Biochemist: A lone tyrosine stands on a helix at one edge of an acid-rich site on our target, a DUF4440 domain-containing protein from a Candidatus Melainabacteria bacterium. The binder is a nanobody, numbered sequentially along its chain.

Target: MDTTTVQYEIQVLEDKLVEAELRPDPNFFQTYLDDNAIMVNEGNAAMMKDKVVAAHQPGAGPKFTRVEMFDMQIIDHGTAAVVVCNGEYEMPGKTHKLKFTRTWVKKPEGWRIVSGTVA

Starting nanobody: QVQLVETGGGLVQAGGSLRLSCAASGRNSNFLPMAWFRQAPGTEREFVALIILADGPSYADSVKGRFVISRDNDKNMAYLQMNSLKSEDTAIYYCGARKRRTYVENLSSDEVDYWGQGTQVTVSS

Structural biologist: That tyrosine is the target's Y8. The nanobody's CDR1 and CDR2 lie against its helix, while CDR3 reaches across to the strand carrying R66 to F70. Every structure and binding change here comes from computation, and none from observation.

Biochemist: Each variant builds on the best design so far, initially the starting one. What about F31Y with L53I? In CDR1, F31 rests on the target's T3, Q7, Y8 and Q11; in CDR2, L53 meets Y8 and Q11.

Structural biologist: The pair is predicted to impair binding severely. No reliable pose emerges, so I cannot tell whether the added hydroxyl, the shifted branch or their combination is responsible.

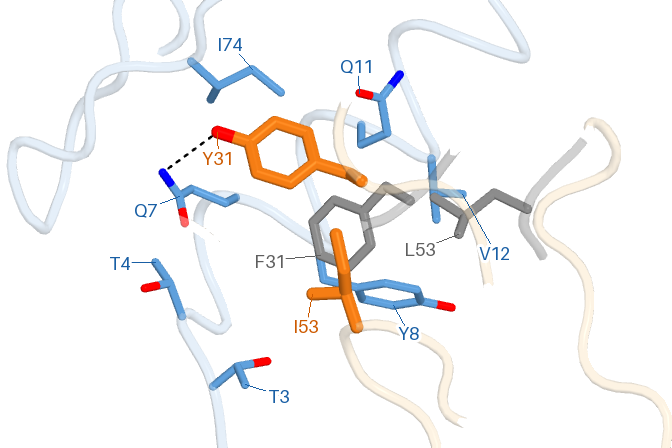
F31Y and L53I near the target's T3, Q7, Y8 and Q11, with old side chains gray, new ones orange and target residues blue. In every panel, a dashed line is a polar contact in that particular model; the text follows the consensus of the predictions, so the two can differ.

Biochemist: And F31Y with I52M, where CDR2's I52 lies against the target's D15?

Structural biologist: This is predicted to impair binding. M52 still meets D15, and the binder gains contacts, including a backbone hydrogen bond from L53 to D15. Y31 keeps only T3 and Y8. Its hydroxyl may suit that spot poorly, though the contacts don't settle it.

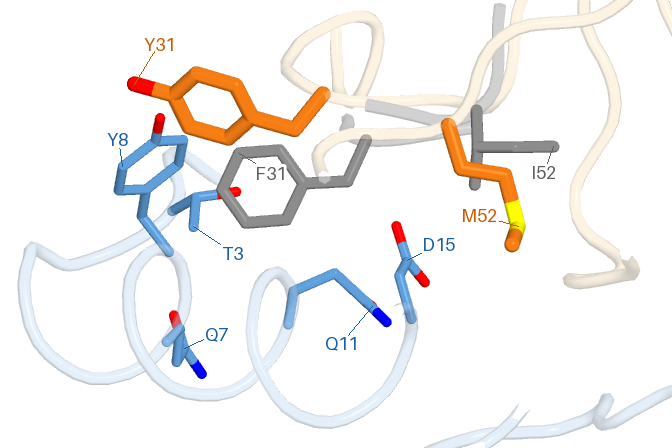
F31Y and I52M with the target's T3, Q7, Y8, Q11 and D15.

Biochemist: Suppose L53M, beside Y8 and Q11, comes with L107F in CDR3, where the leucine only grazes the target's R66.

Structural biologist: Together they are predicted to impair binding greatly. M53 adds V12, but F107 finds no stable partner. The binder's I52 leaves D15, its E111 loses a salt bridge to R66, and its R100 approaches that like-charged arginine. The loops may be settling less favorably.

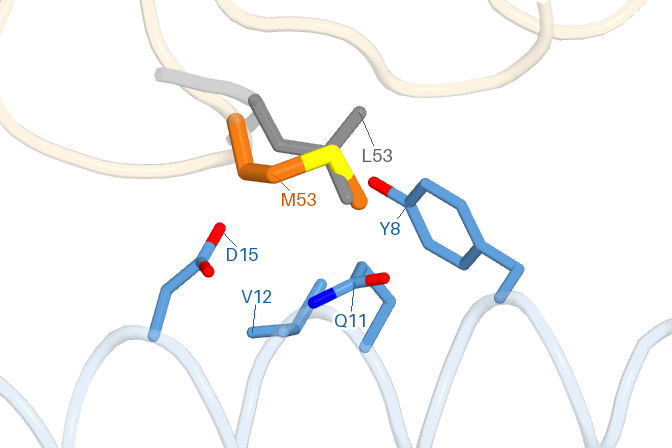
L53M beside the target's Y8, Q11, V12 and D15.

Biochemist: D55G removes a CDR2 salt bridge to the target's K16, and V104D replaces a CDR3 valine that brushes R66. What happens?

Structural biologist: They are predicted to impair binding sharply, and the complex has no dependable pose. An added carboxylate could be unwelcome near so acidic a surface, but the two effects cannot be separated.

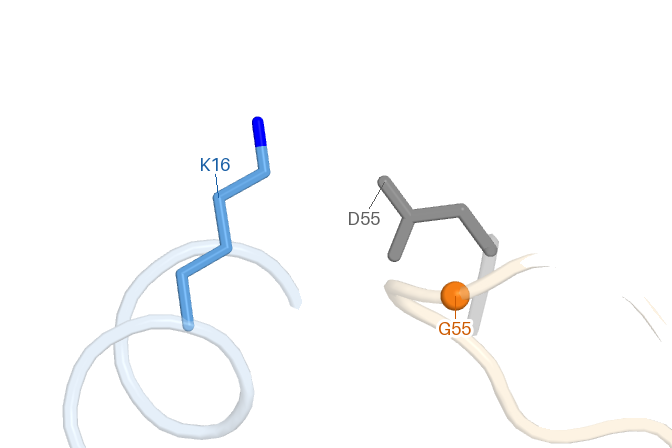
D55G beside the target's K16.

Biochemist: What if V104D, at that glancing R66 contact, accompanies F31Y on the helix?

Structural biologist: That too is predicted to impair binding heavily. Y31 holds only Y8, I52 loses D15, and D104 forms no lasting contact. Placing an acid near an arginine evidently doesn't guarantee a salt bridge.

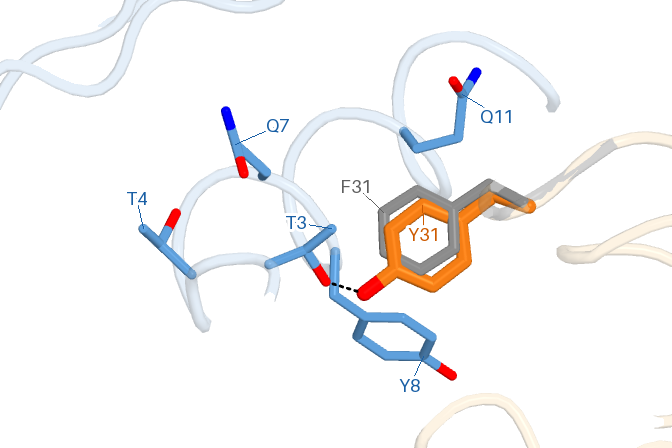
F31Y with the target's T3, Q7, Y8 and Q11.

Biochemist: How about F31I and L53M, changing two side chains that share Y8 and Q11?

Structural biologist: The variant is predicted to impair binding substantially. I31 touches only T3. M53 reaches V12 while the binder's A54 loses it, and framework N73 gains a hydrogen bond to Y8. Isoleucine plausibly cannot cover Y8 as a flat ring does, although M53 may contribute.

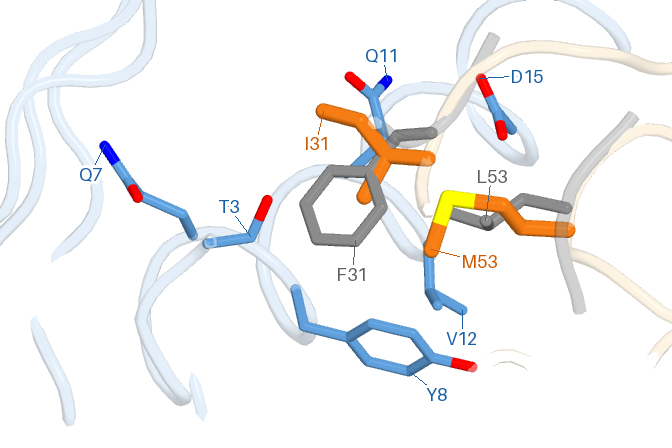
L53M and F31I among the target's T3, Y8, Q11 and V12.

Biochemist: Take I52M, at D15, with T102G. In CDR3, T102 hydrogen-bonds to the target's V67 backbone and leans on E68.

Structural biologist: These are predicted to improve binding, making this the best design so far. M52 stays on D15, and G102 merely skims V18, V67 and E68. The binder's L53 gains a backbone hydrogen bond to D15 and V104 settles on R66, while F31 loses Q7 and Q11 and D55 loses K16. Glycine may let CDR3 sit more comfortably, but neither mutation is tested alone.

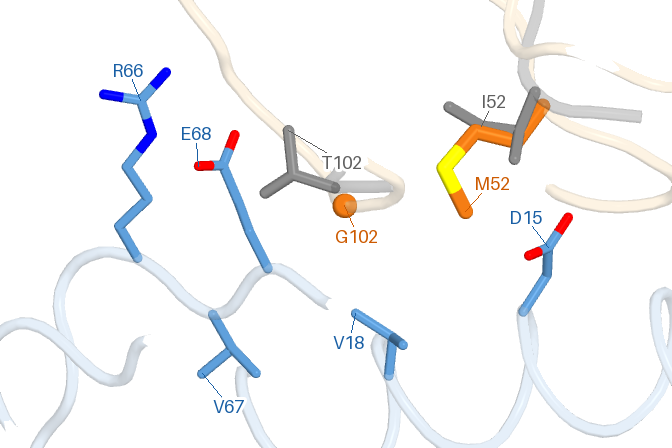
T102G and I52M with the target's D15, V18, V67 and E68.

Biochemist: On that design, consider L53I and Y103R. L53 now touches Y8, Q11 and V12 besides its bond to D15, and CDR3's Y103 rests on the target's E19.

Structural biologist: The combination is predicted to improve binding and is carried forward. I53 keeps those contacts and also presses against D15, while R103 forms a salt bridge with E19. Charge pairing and a snugger fit could both help. L53I also appeared in a poor variant, so its context matters.

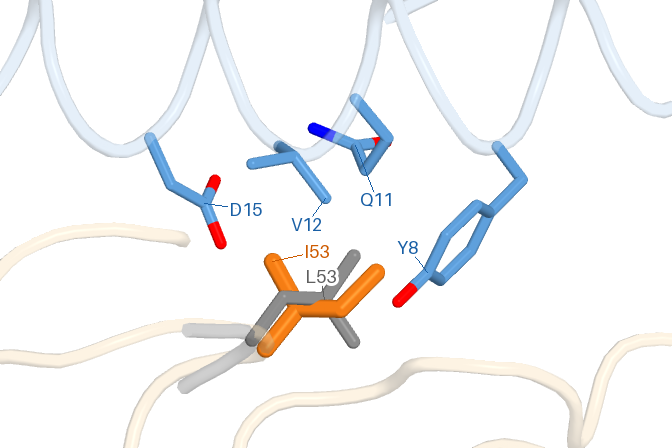
L53I against the target's Y8, Q11, V12 and D15.

Biochemist: What of R98W and E111D in CDR3? R98 pairs with the target's E68 and sits near R66; E111 pairs with R66 and sits near E68.

Structural biologist: They are predicted to impair binding by a wide margin. Neither replacement holds a contact, the pose shifts, and I53 loses its bond to D15, although F31 regains Q7 and Q11. Tryptophan has no charge and aspartate has less reach, which probably undoes the complementary pairing.

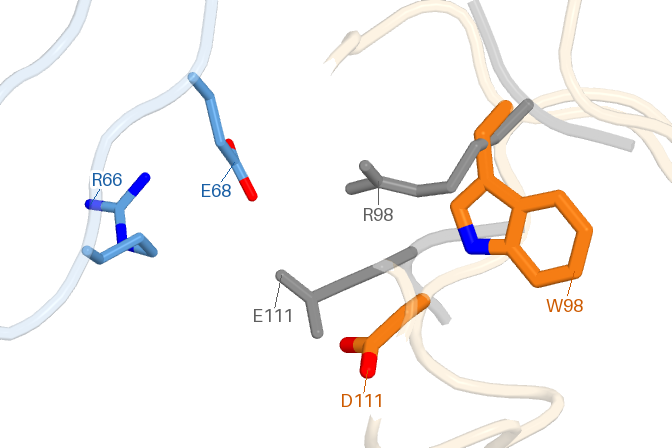
R98W and E111D near the target's R66 and E68.

Biochemist: And F31D with R101F? F31 covers T3 and Y8. CDR3's R101 touches Q11, forms a salt bridge with D15 and bonds backbone to backbone with the target's M69.

Structural biologist: This pair is predicted to impair binding. F101 preserves the Q11 contact and backbone bond but cannot make the salt bridge. D31 retains only Y8, and I53 slips off Y8 and V12 as A54 gains D15 and K16. Lost charge pairing and thinner helix packing are both plausible causes.

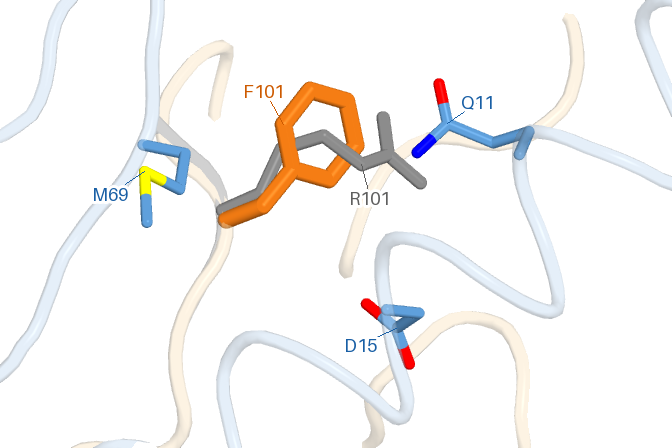
R101F with the target's Q11, D15 and M69.

Biochemist: R100V with R101S changes that same arginine and its neighbor, which bridges to the target's E68 and E88 and lies on F70.

Structural biologist: Those are predicted to impair binding drastically, leaving no trustworthy pose. Short, neutral side chains presumably cannot replace arginines that reach acids on both helix and strands.

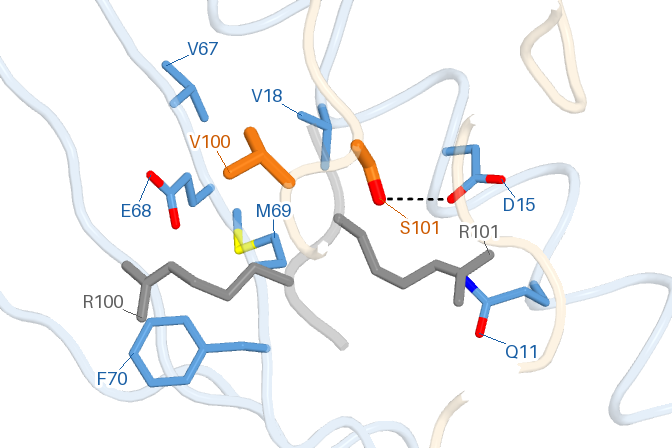
R101S and R100V near the target's Q11, D15, E68 and F70.

Biochemist: How do A54G and D55G fare? A54 only brushes V12 and K16, and D55 by now has no consistent partner.

Structural biologist: They are predicted to improve binding, and both stay in the best design so far. G54 makes a backbone hydrogen bond to D15, and G55 lightly touches D15, K16 and E19. The binder's G56 and N106 gain backbone hydrogen bonds to E19 and R66 respectively, though I53 no longer presses on D15. Glycines likely let CDR2 present its backbone to the acids, and removing D55 may ease repulsion.

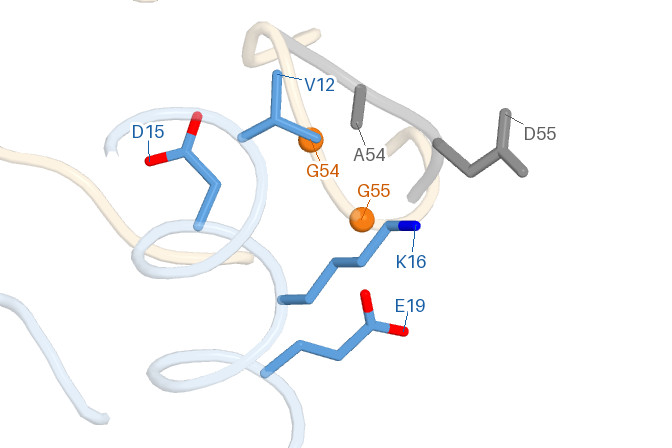
A54G and D55G along the target's V12, D15, K16 and E19.

Biochemist: Consider I53N and R98Y. I53 sits on Y8, Q11 and V12 and bonds to D15, while R98 pairs with E68.

Structural biologist: The variant is predicted to impair binding severely. With no credible pose, I can only infer that a polar amide suits the Y8 and V12 patch poorly, or that E68 misses its positive partner.

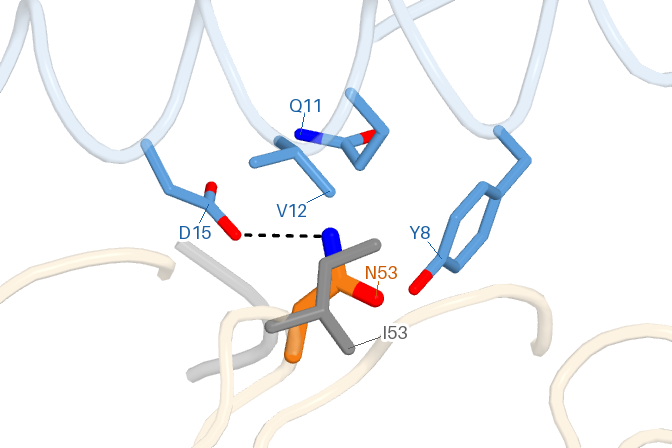
I53N beside the target's Y8, Q11, V12 and D15.

Biochemist: What about R98F, again at E68, with L107I, at the faint R66 contact?

Structural biologist: These are predicted to impair binding greatly. Neither new side chain engages the target, N106 and E111 both lose R66, and R100 comes near that like charge. Removing R98 may unsettle the surrounding charge network.

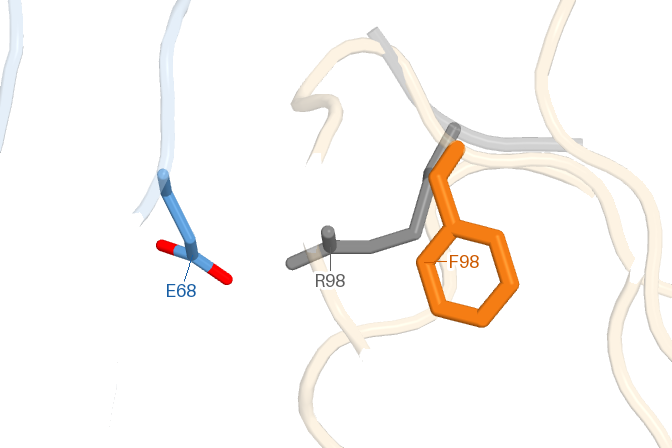
R98F near the target's E68.

Biochemist: And F31R with G54V? F31 lies on T3 and Y8, and G54 bonds to D15 through its backbone.

Structural biologist: The two are predicted to impair binding strongly. R31 keeps only Y8. V54 contacts V12, D15 and K16, but the backbone bonds from binder positions 53, 54 and 56 disappear, and I53 leaves Y8. Valine's bulk may prop the loop away from the helix.

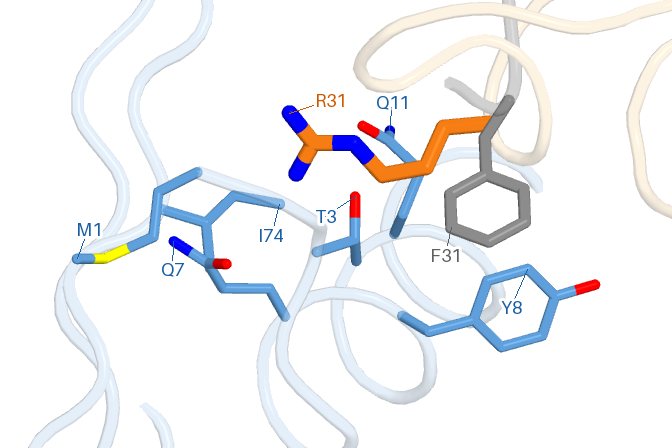
F31R with the target's T3, Q7, Y8 and Q11.

Biochemist: Suppose R101P joins G102V. R101 engages Q11, D15 and M69, while G102 skims V18, V67 and E68.

Structural biologist: That is predicted to impair binding sharply, with no convincing pose. Proline lacks both the charge and a backbone NH, and valine may crowd a spot where glycine fits.

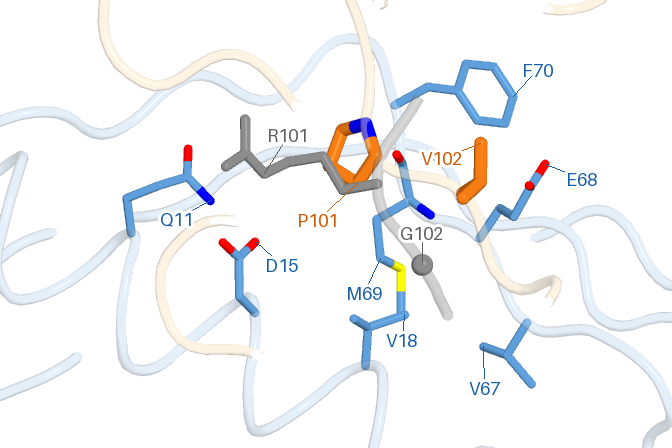
R101P and G102V, overlaid on the earlier design's pose, near the target's D15, V18, E68 and M69.

Biochemist: And R101P with R98N, replacing the partners of D15 and E68?

Structural biologist: This is also predicted to impair binding severely, and its pose is unresolved. Neither replacement can form a salt bridge, which probably costs CDR3 much of its hold.

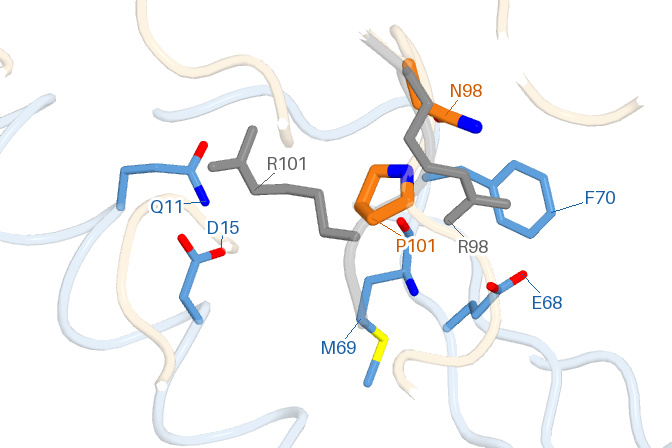
R101P and R98N, overlaid on the earlier design's pose, near the target's D15, E68 and M69.

Biochemist: Which design comes out best overall?

Structural biologist: The one carrying I52M, L53I, A54G, D55G, T102G and Y103R. It is predicted to improve binding greatly over the start, and its modelled interface is confident.

Final nanobody: QVQLVETGGGLVQAGGSLRLSCAASGRNSNFLPMAWFRQAPGTEREFVALIMIGGGPSYADSVKGRFVISRDNDKNMAYLQMNSLKSEDTAIYYCGARKRRGRVENLSSDEVDYWGQGTQVTVSS

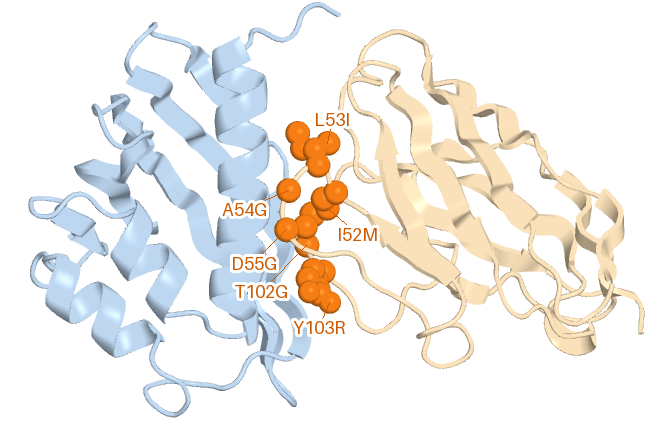
The final complex, with the target pale blue, the binder pale orange and side chains that differ from the start as orange spheres.

Biochemist: So what does this target want from a binder?

Structural biologist: The predictions favor an arginine-rich CDR3: R98 facing the target's E68, R100 facing E68 and E88, R101 facing D15 and R103 facing E19, with the binder's E111 answering R66. On the helix, they favor F31 against T3 and Y8, hydrophobic I53 against Y8, Q11 and V12, and M52 beside D15. Glycines at binder positions 54 to 56 appear to let the backbone bond to D15 and E19, and glycine also suits 102.

Because mutations come in pairs, individual preferences remain inferences. Still, the predictions argue against replacing F31, neutralizing the arginines at 98, 100 or 101, putting an acid at 104, or adding branched bulk at 54 or 102.